Q: What are the target and the starting design, and how do they sit together?

A: The target is a thermonuclease family protein from Solimonas, possibly just one domain of it: MGARIVAALALLAVARASAWDCAAATVLRVHDGDTITVRCGDAAPVKVRFADIDAPELHQAHGEASRDALTRLIGGRRVQLQSRAVDRYHRIISAVRVGDDDLGLELVGQGLAWCGQRPTHVCRQALRSAQAAHRGLWADVNPQPPWQWRREHPRND

The starting design is a helical minibinder of 80 residues: NKETKEEKAEKKLVKLKIKAVEILIKLAKKSKDPDDRKHFITLANKIEISLFQMGAKNPKIGKKLKKKFKEFTKKIKKLQ

Backbone model:
Amino acid sequence: MGARIVAALALLAVARASAWDCAAATVLRVHDGDTITVRCGDAAPVKVRFADIDAPELHQAHGEASRDALTRLIGGRRVQLQSRAVDRYHRIISAVRVGDDDLGLELVGQGLAWCGQRPTHVCRQALRSAQAAHRGLWADVNPQPPWQWRREHPRND
Amino acid sequence: NKETKEEKAEKKLVKLKIKAVEILIKLAKKSKDPDDRKHFITLANKIEISLFQMGAKNPKIGKKLKKKFKEFTKKIKKLQ
């Protein structure tokens, strides 16, 4: 009896979740090239992790350049979120846009982020363009990806 | 009391969404087709985002949900 009602409500909840995406979030802080804190309407601030990319850590080579580029791309404007998941660190995993521009793809194209583990075709194209033009990271010989840097620089409490 | 009526409806909706996520994770676990498993996980994630939004608007709900998000994320990661 309850299973049929719960199954129907699951479909309705999915429709509402898809419709929720924040159309105009205020950016309160840019932490690094793939992590920001935003406020959507009158809700509490939330931390957002960019989907599909991996930016250099703040203290890694190019980390501050990546953060500063993201700050400039935002330009004090509100961002559109296209949320995909909640992670275990209490962050929303989301595509982040200003106007028609996907800011994660812009960073990859500028050579200031890598594509994630299972890159979309569009991310691979942005990556290849940055590499061919020797932008940012790709001006370096053998730039270190952030997942490798994290292994070599574990956090100490 | 009018205040408790709206709070009761919100609590019921939260409970139903939690149940829906649990059911979708079970369906993903039973799925032998990777595309079906991915589909159920995608739906579970979308409902979790809705719950996260509700928790951001109402801190009592958000605090209550924190443990649930950790459980769901762990279970979903094992299926991927």

The models cannot place it reliably on the target. All structures and binding effects discussed here, however plausible, are computed rather than measured. Each step mutates the template, meaning the best design so far.

Q: What does Phe69Tyr, in the binder's third helix, do?

A: It is expected to reduce affinity, so it is dropped. Tyrosine adds a hydroxyl to the ring, but neither version docks convincingly, so no contact explains the loss.

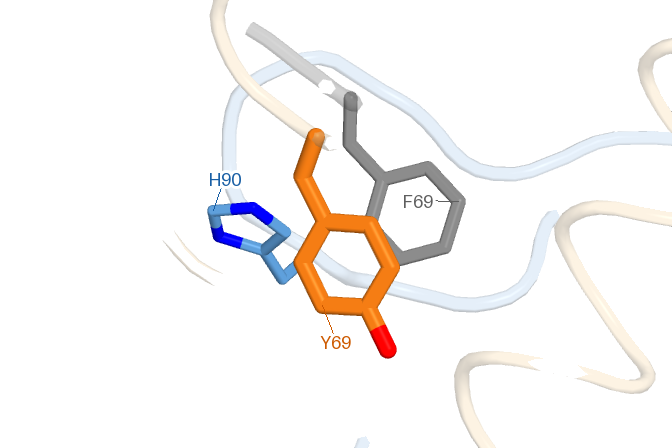
Phe69Tyr near target His90, with the old side chain gray, the new one orange and target residues blue. These views use one predicted model apiece and draw its polar contacts as dashes; the text counts only contacts that most of the models share.

Q: And Ser50Gln, in the second helix?

A: Predicted affinity falls, and serine stays. Glutamine is also polar but longer; with the placement still uncertain, the cause is unclear.

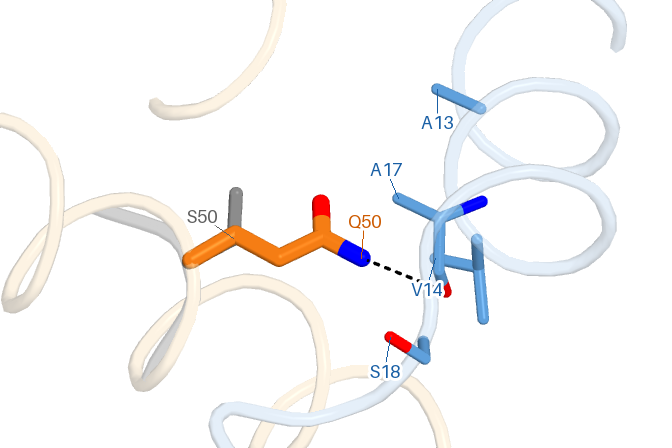
Ser50Gln with target Ala13, Val14, Ala17 and Ser18.

Q: What about Lys74Asp, in the third helix?

A: This is expected to enhance affinity, and it enters the template. The binder now takes a defined position, with Asp74 forming a salt bridge to Arg88 in a target loop. Lysine would repel that arginine, so the charge reversal probably helps settle the complex.

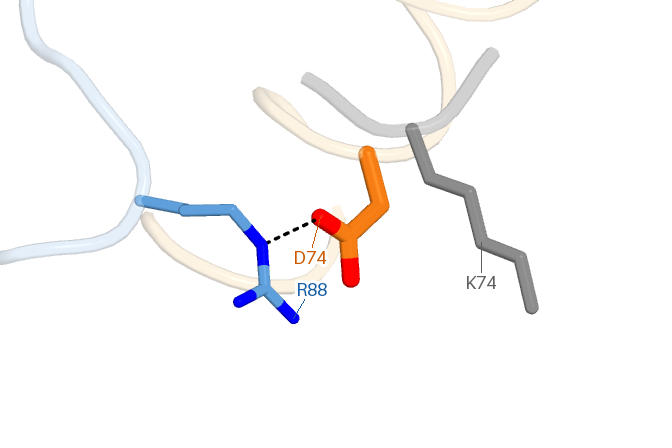
Lys74Asp with target Arg88.

Q: How does Phe52Trp, in the second helix, fare?

A: A large drop in affinity is predicted, and it is discarded. Phe52 rests against the target's Val46, Val86, His90 and Ile92, a mostly hydrophobic patch of strand residues. With tryptophan the docking becomes uncertain again, suggesting that the double ring is too bulky to fit well.

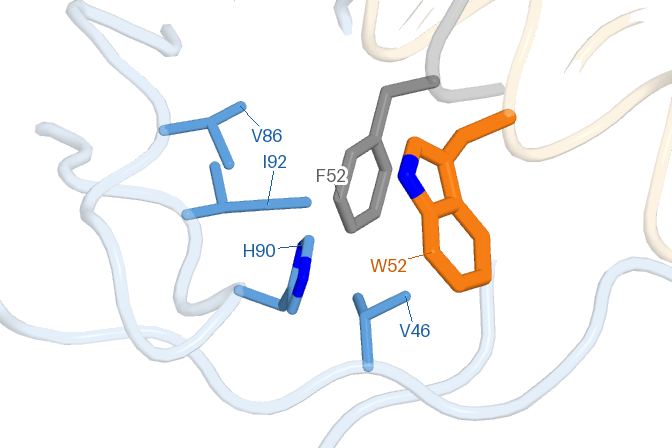
Phe52Trp with target Val46, Val86, His90 and Ile92.

Q: What does Phe69Tyr do on this template?

A: It is expected to reduce affinity sharply and is not kept. Phe69 lies against the target's Val86 and His90, whereas the tyrosine version has no dependable placement. The hydroxyl may be hard to accommodate there.

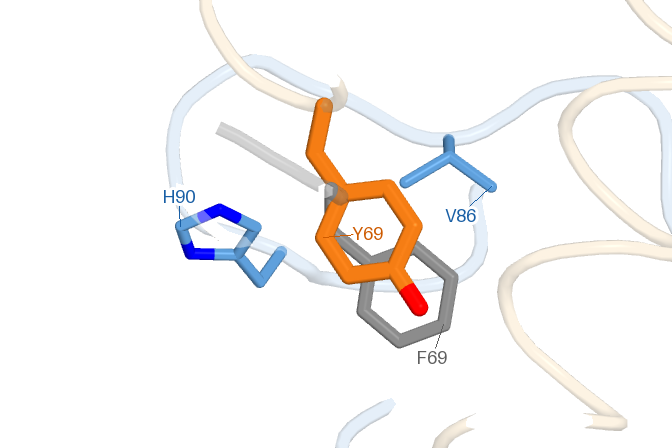
Phe69Tyr with target Val86 and His90.

Q: And Ser50Gln together with Phe69Tyr?

A: Predicted affinity falls steeply, so the template stands. Ser50 touches the target's Ser18 and Phe69 its Val86 and His90, but the double mutant loses that defined arrangement. Tyrosine alone already does this, so glutamine's share is unknown.

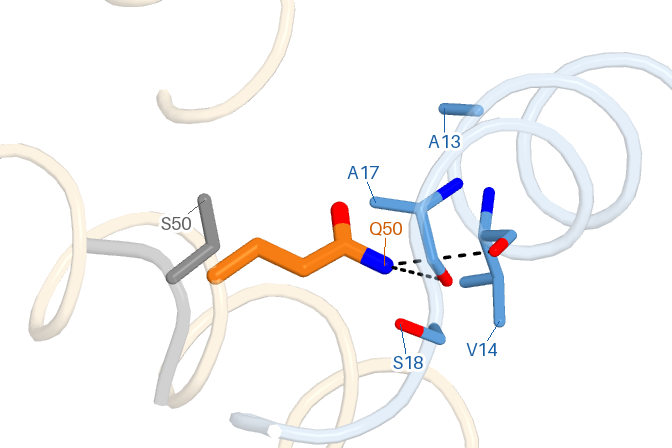
Ser50Gln with target Ala13, Val14, Ala17 and Ser18.

Q: What comes of Ile23Leu, in the first helix?

A: Affinity is expected to stay about the same, and isoleucine remains. It only grazes Leu11 in a target helix, while leucine, branching farther from the backbone, makes fuller contact. Meanwhile binder Ile49 loses touch with target Ile92, perhaps offsetting that gain.

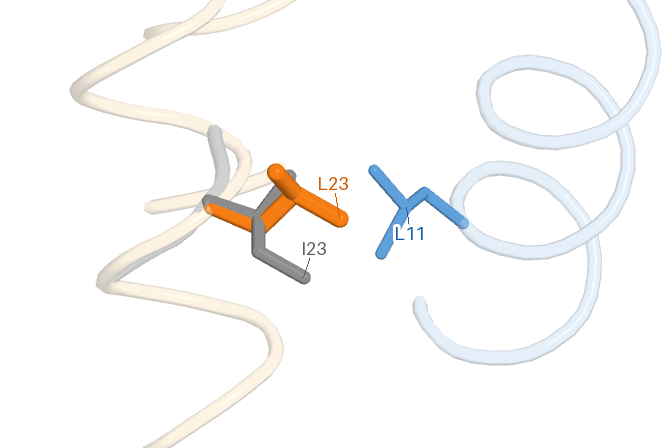
Ile23Leu with target Leu11.

Q: What if Phe52Trp and Phe69Tyr are combined?

A: The pair is expected to reduce affinity and is set aside. Both phenylalanines normally meet the target's Val86 and His90, and with both enlarged the binder has no clear position. The loss is smaller than for either mutation alone, which the contacts do not explain.

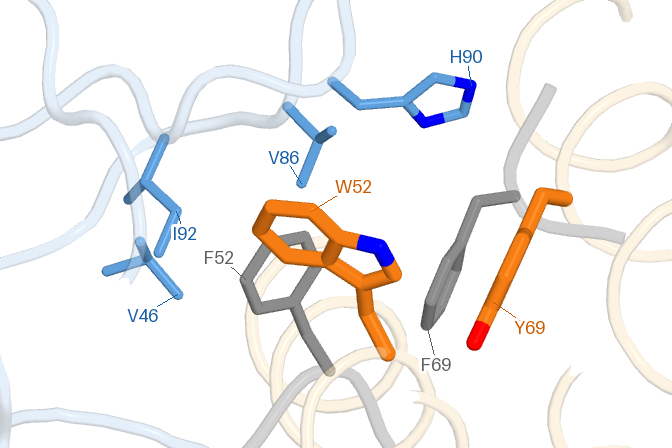
Phe52Trp and Phe69Tyr with target Val46, Val86, His90 and Ile92.

Q: What about Thr73Ala, in the third helix?

A: It is expected to enhance affinity greatly and joins the template. Threonine hydrogen-bonds to the backbone of target Val86 and sits against Asp87 and Arg88. Alanine gives up the bond but keeps both other contacts. Binder Asp74 now also packs against Arg88, although binder Ile49 slips off target Ile92. The smaller side chain may let the helix seat more snugly, outweighing the lost bond.

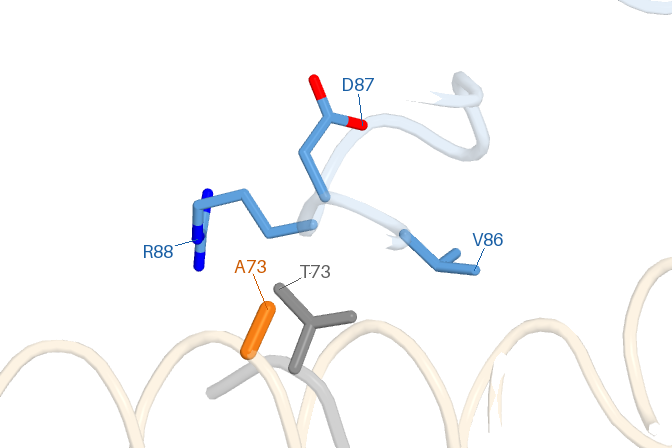
Thr73Ala with target Val86, Asp87 and Arg88.

Q: How do Phe52Trp and Phe69Tyr fare alongside Ala73?

A: They are expected to reduce affinity considerably, and neither is retained. This time the binder stays docked. Trp52 keeps the target's Val46, Val86 and Ile92, reaches Trp20, and trades packing against His90 for a hydrogen bond to its backbone. Tyr69 has the same partners as phenylalanine. However, binder Ala56 loses its backbone hydrogen bond with target Ala44, and binder Asp74 its packing against target Arg88, hinting that the larger rings shift the binder.

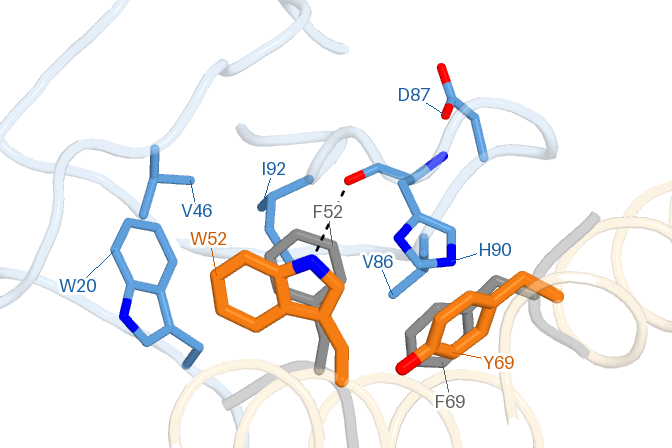
Phe52Trp and Phe69Tyr with target Trp20, Val46, Val86, Asp87, His90 and Ile92.

Q: And Leu27Ile, in the first helix?

A: No real change in affinity is predicted, so leucine stays. The two are similarly hydrophobic, and neither makes lasting contact with the target.

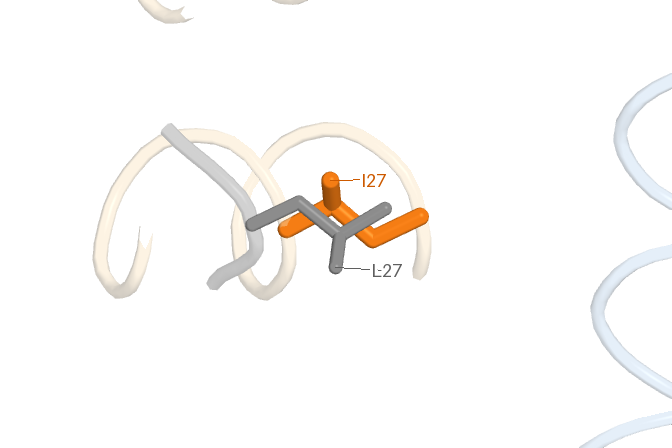
Leu27Ile, with no target residue close enough to draw.

Q: What does Phe52Trp do by itself now?

A: Predicted affinity declines, and Phe52 is retained. Tryptophan again reaches the target's Trp20 and bonds to the His90 backbone. Binder Ile49 regains target Ile92, and binder Lys66 gains a backbone hydrogen bond with His90. Yet the same Ala56 bond and Asp74 packing disappear, so tryptophan alone suffices to disturb them. Its new contacts apparently do not repay the altered fit.

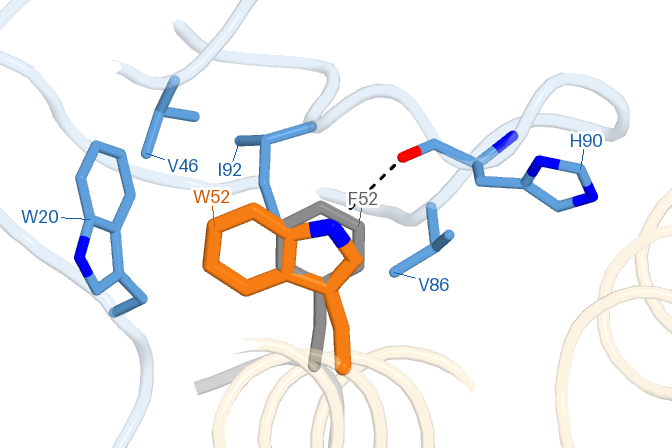
Phe52Trp with target Trp20, Val46, Val86, His90 and Ile92.

Q: What about Ile49Leu, in the second helix, with Phe69Tyr?

A: Together they are expected to reduce affinity markedly, leaving the template unchanged. Ile49 lies against the target's Trp20, Ser83, Arg84 and Ala85; leucine keeps the last three but swaps Trp20 for Val86. Tyr69 still meets target Val86 and His90. Losing the tryptophan's hydrophobic surface may matter, but this step cannot separate the two mutations.

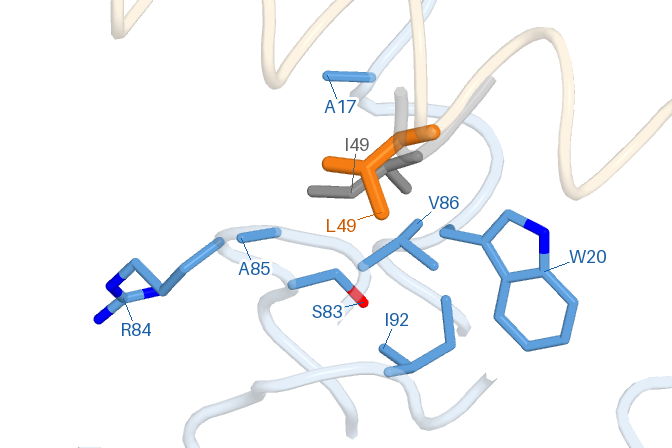
Ile49Leu with target Ala17, Trp20, Ser83, Arg84, Ala85, Val86 and Ile92.

Q: And Glu71Lys with Phe72Trp, both in the third helix?

A: The combination is expected to enhance affinity, and both are carried forward. Neither position touches the target consistently, before or after, though binder Ile49 recovers its contact with target Ile92. The reversed charge or larger ring might adjust how the binder's helices sit, but the effect looks indirect and neither can be credited alone.

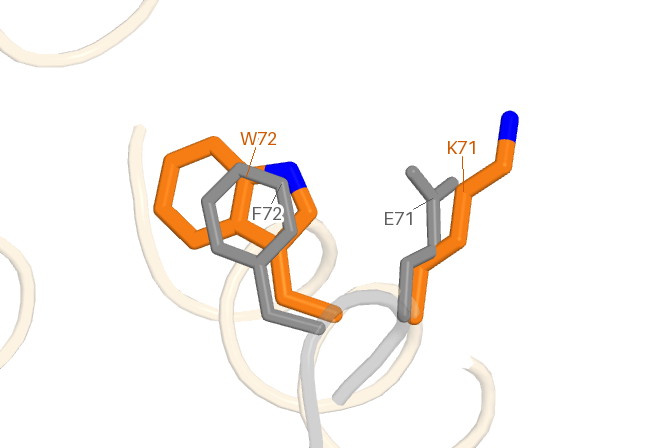
Glu71Lys and Phe72Trp, with no target residue near enough to draw.

Q: What does Phe69Tyr do in this setting?

A: Lower affinity is predicted, so phenylalanine remains. Both rings rest on the target's Val86 and His90, so the contacts do not explain the difference. One possibility is that the hydroxyl sheds water without gaining a hydrogen-bond partner.

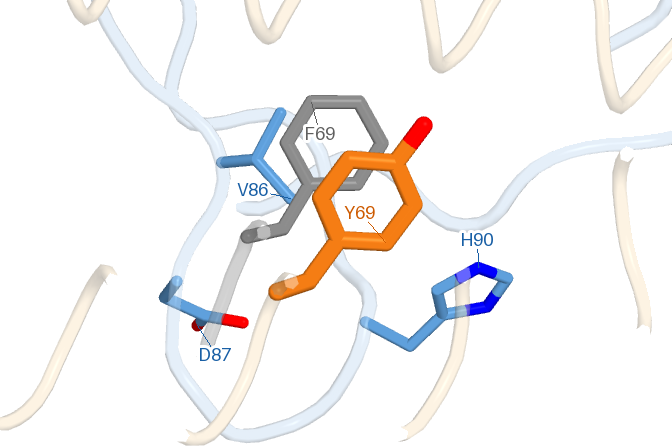
Phe69Tyr with target Val86, Asp87 and His90.

Q: And Lys46Gln, in the second helix?

A: Affinity is expected to be essentially unchanged, and it is not adopted. Lysine has no persistent target partner, and neutral glutamine merely brushes the target's Ala15, Arg16 and Ser18, probably too lightly to matter.

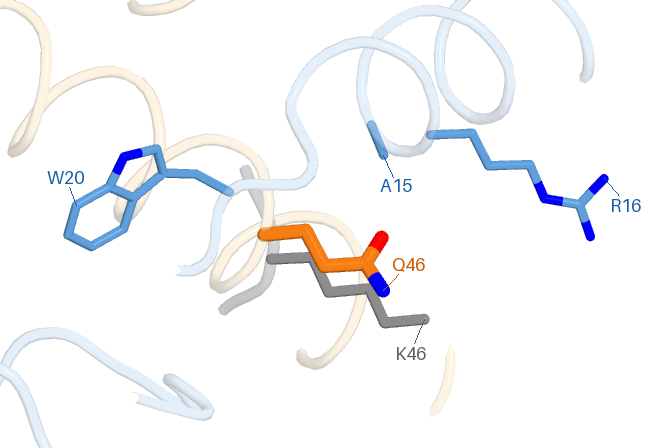
Lys46Gln with target Ala15, Arg16 and Trp20.

Q: Which design comes out best overall?

A: The one carrying Glu71Lys, Phe72Trp, Thr73Ala and Lys74Asp. It has a confidently modelled interface and is expected to bind far more strongly than the start.

Its sequence is: NKETKEEKAEKKLVKLKIKAVEILIKLAKKSKDPDDRKHFITLANKIEISLFQMGAKNPKIGKKLKKKFKKWADKIKKLQ

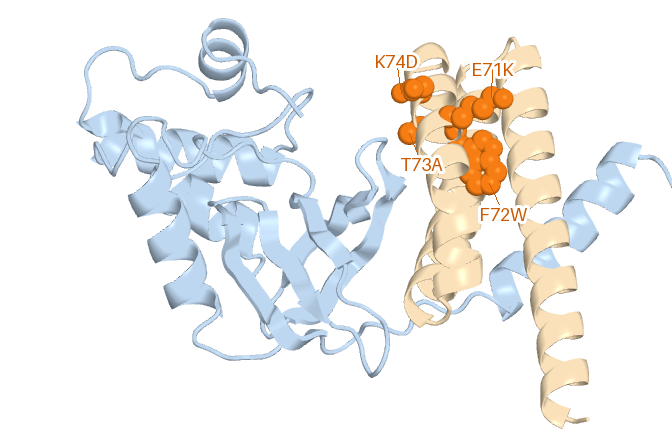
The final complex, with the target pale blue, the binder pale orange and the mutated side chains as orange spheres.

Q: What does this target want from a binder?

A: The predictions favor a hydrophobic center: binder Ile49, Phe52 and Phe69 covering the target's Trp20, Val46, Ala85, Val86, His90 and Ile92. Beside it, they favor a small residue at binder position 73 and an acidic one at 74, facing target Arg88. Lys71 and Trp72 are favored as a pair, without direct contact.

Further modelled support, untested by mutation, comes from binder Lys57 pairing with target Asp21, Ala56 bonding to the target's Ala44 backbone, and Lys17 bonding to target Ser18. Binder Leu24 and Ile47 meet the target helix at Leu11 and Val14, respectively.

The predictions argue against tryptophan at binder position 52, tyrosine at 69, lysine at 74 and, less clearly, glutamine at 50 or leucine at 49. At the center, a close fit appears to count for more than extra bulk or an added hydrogen bond.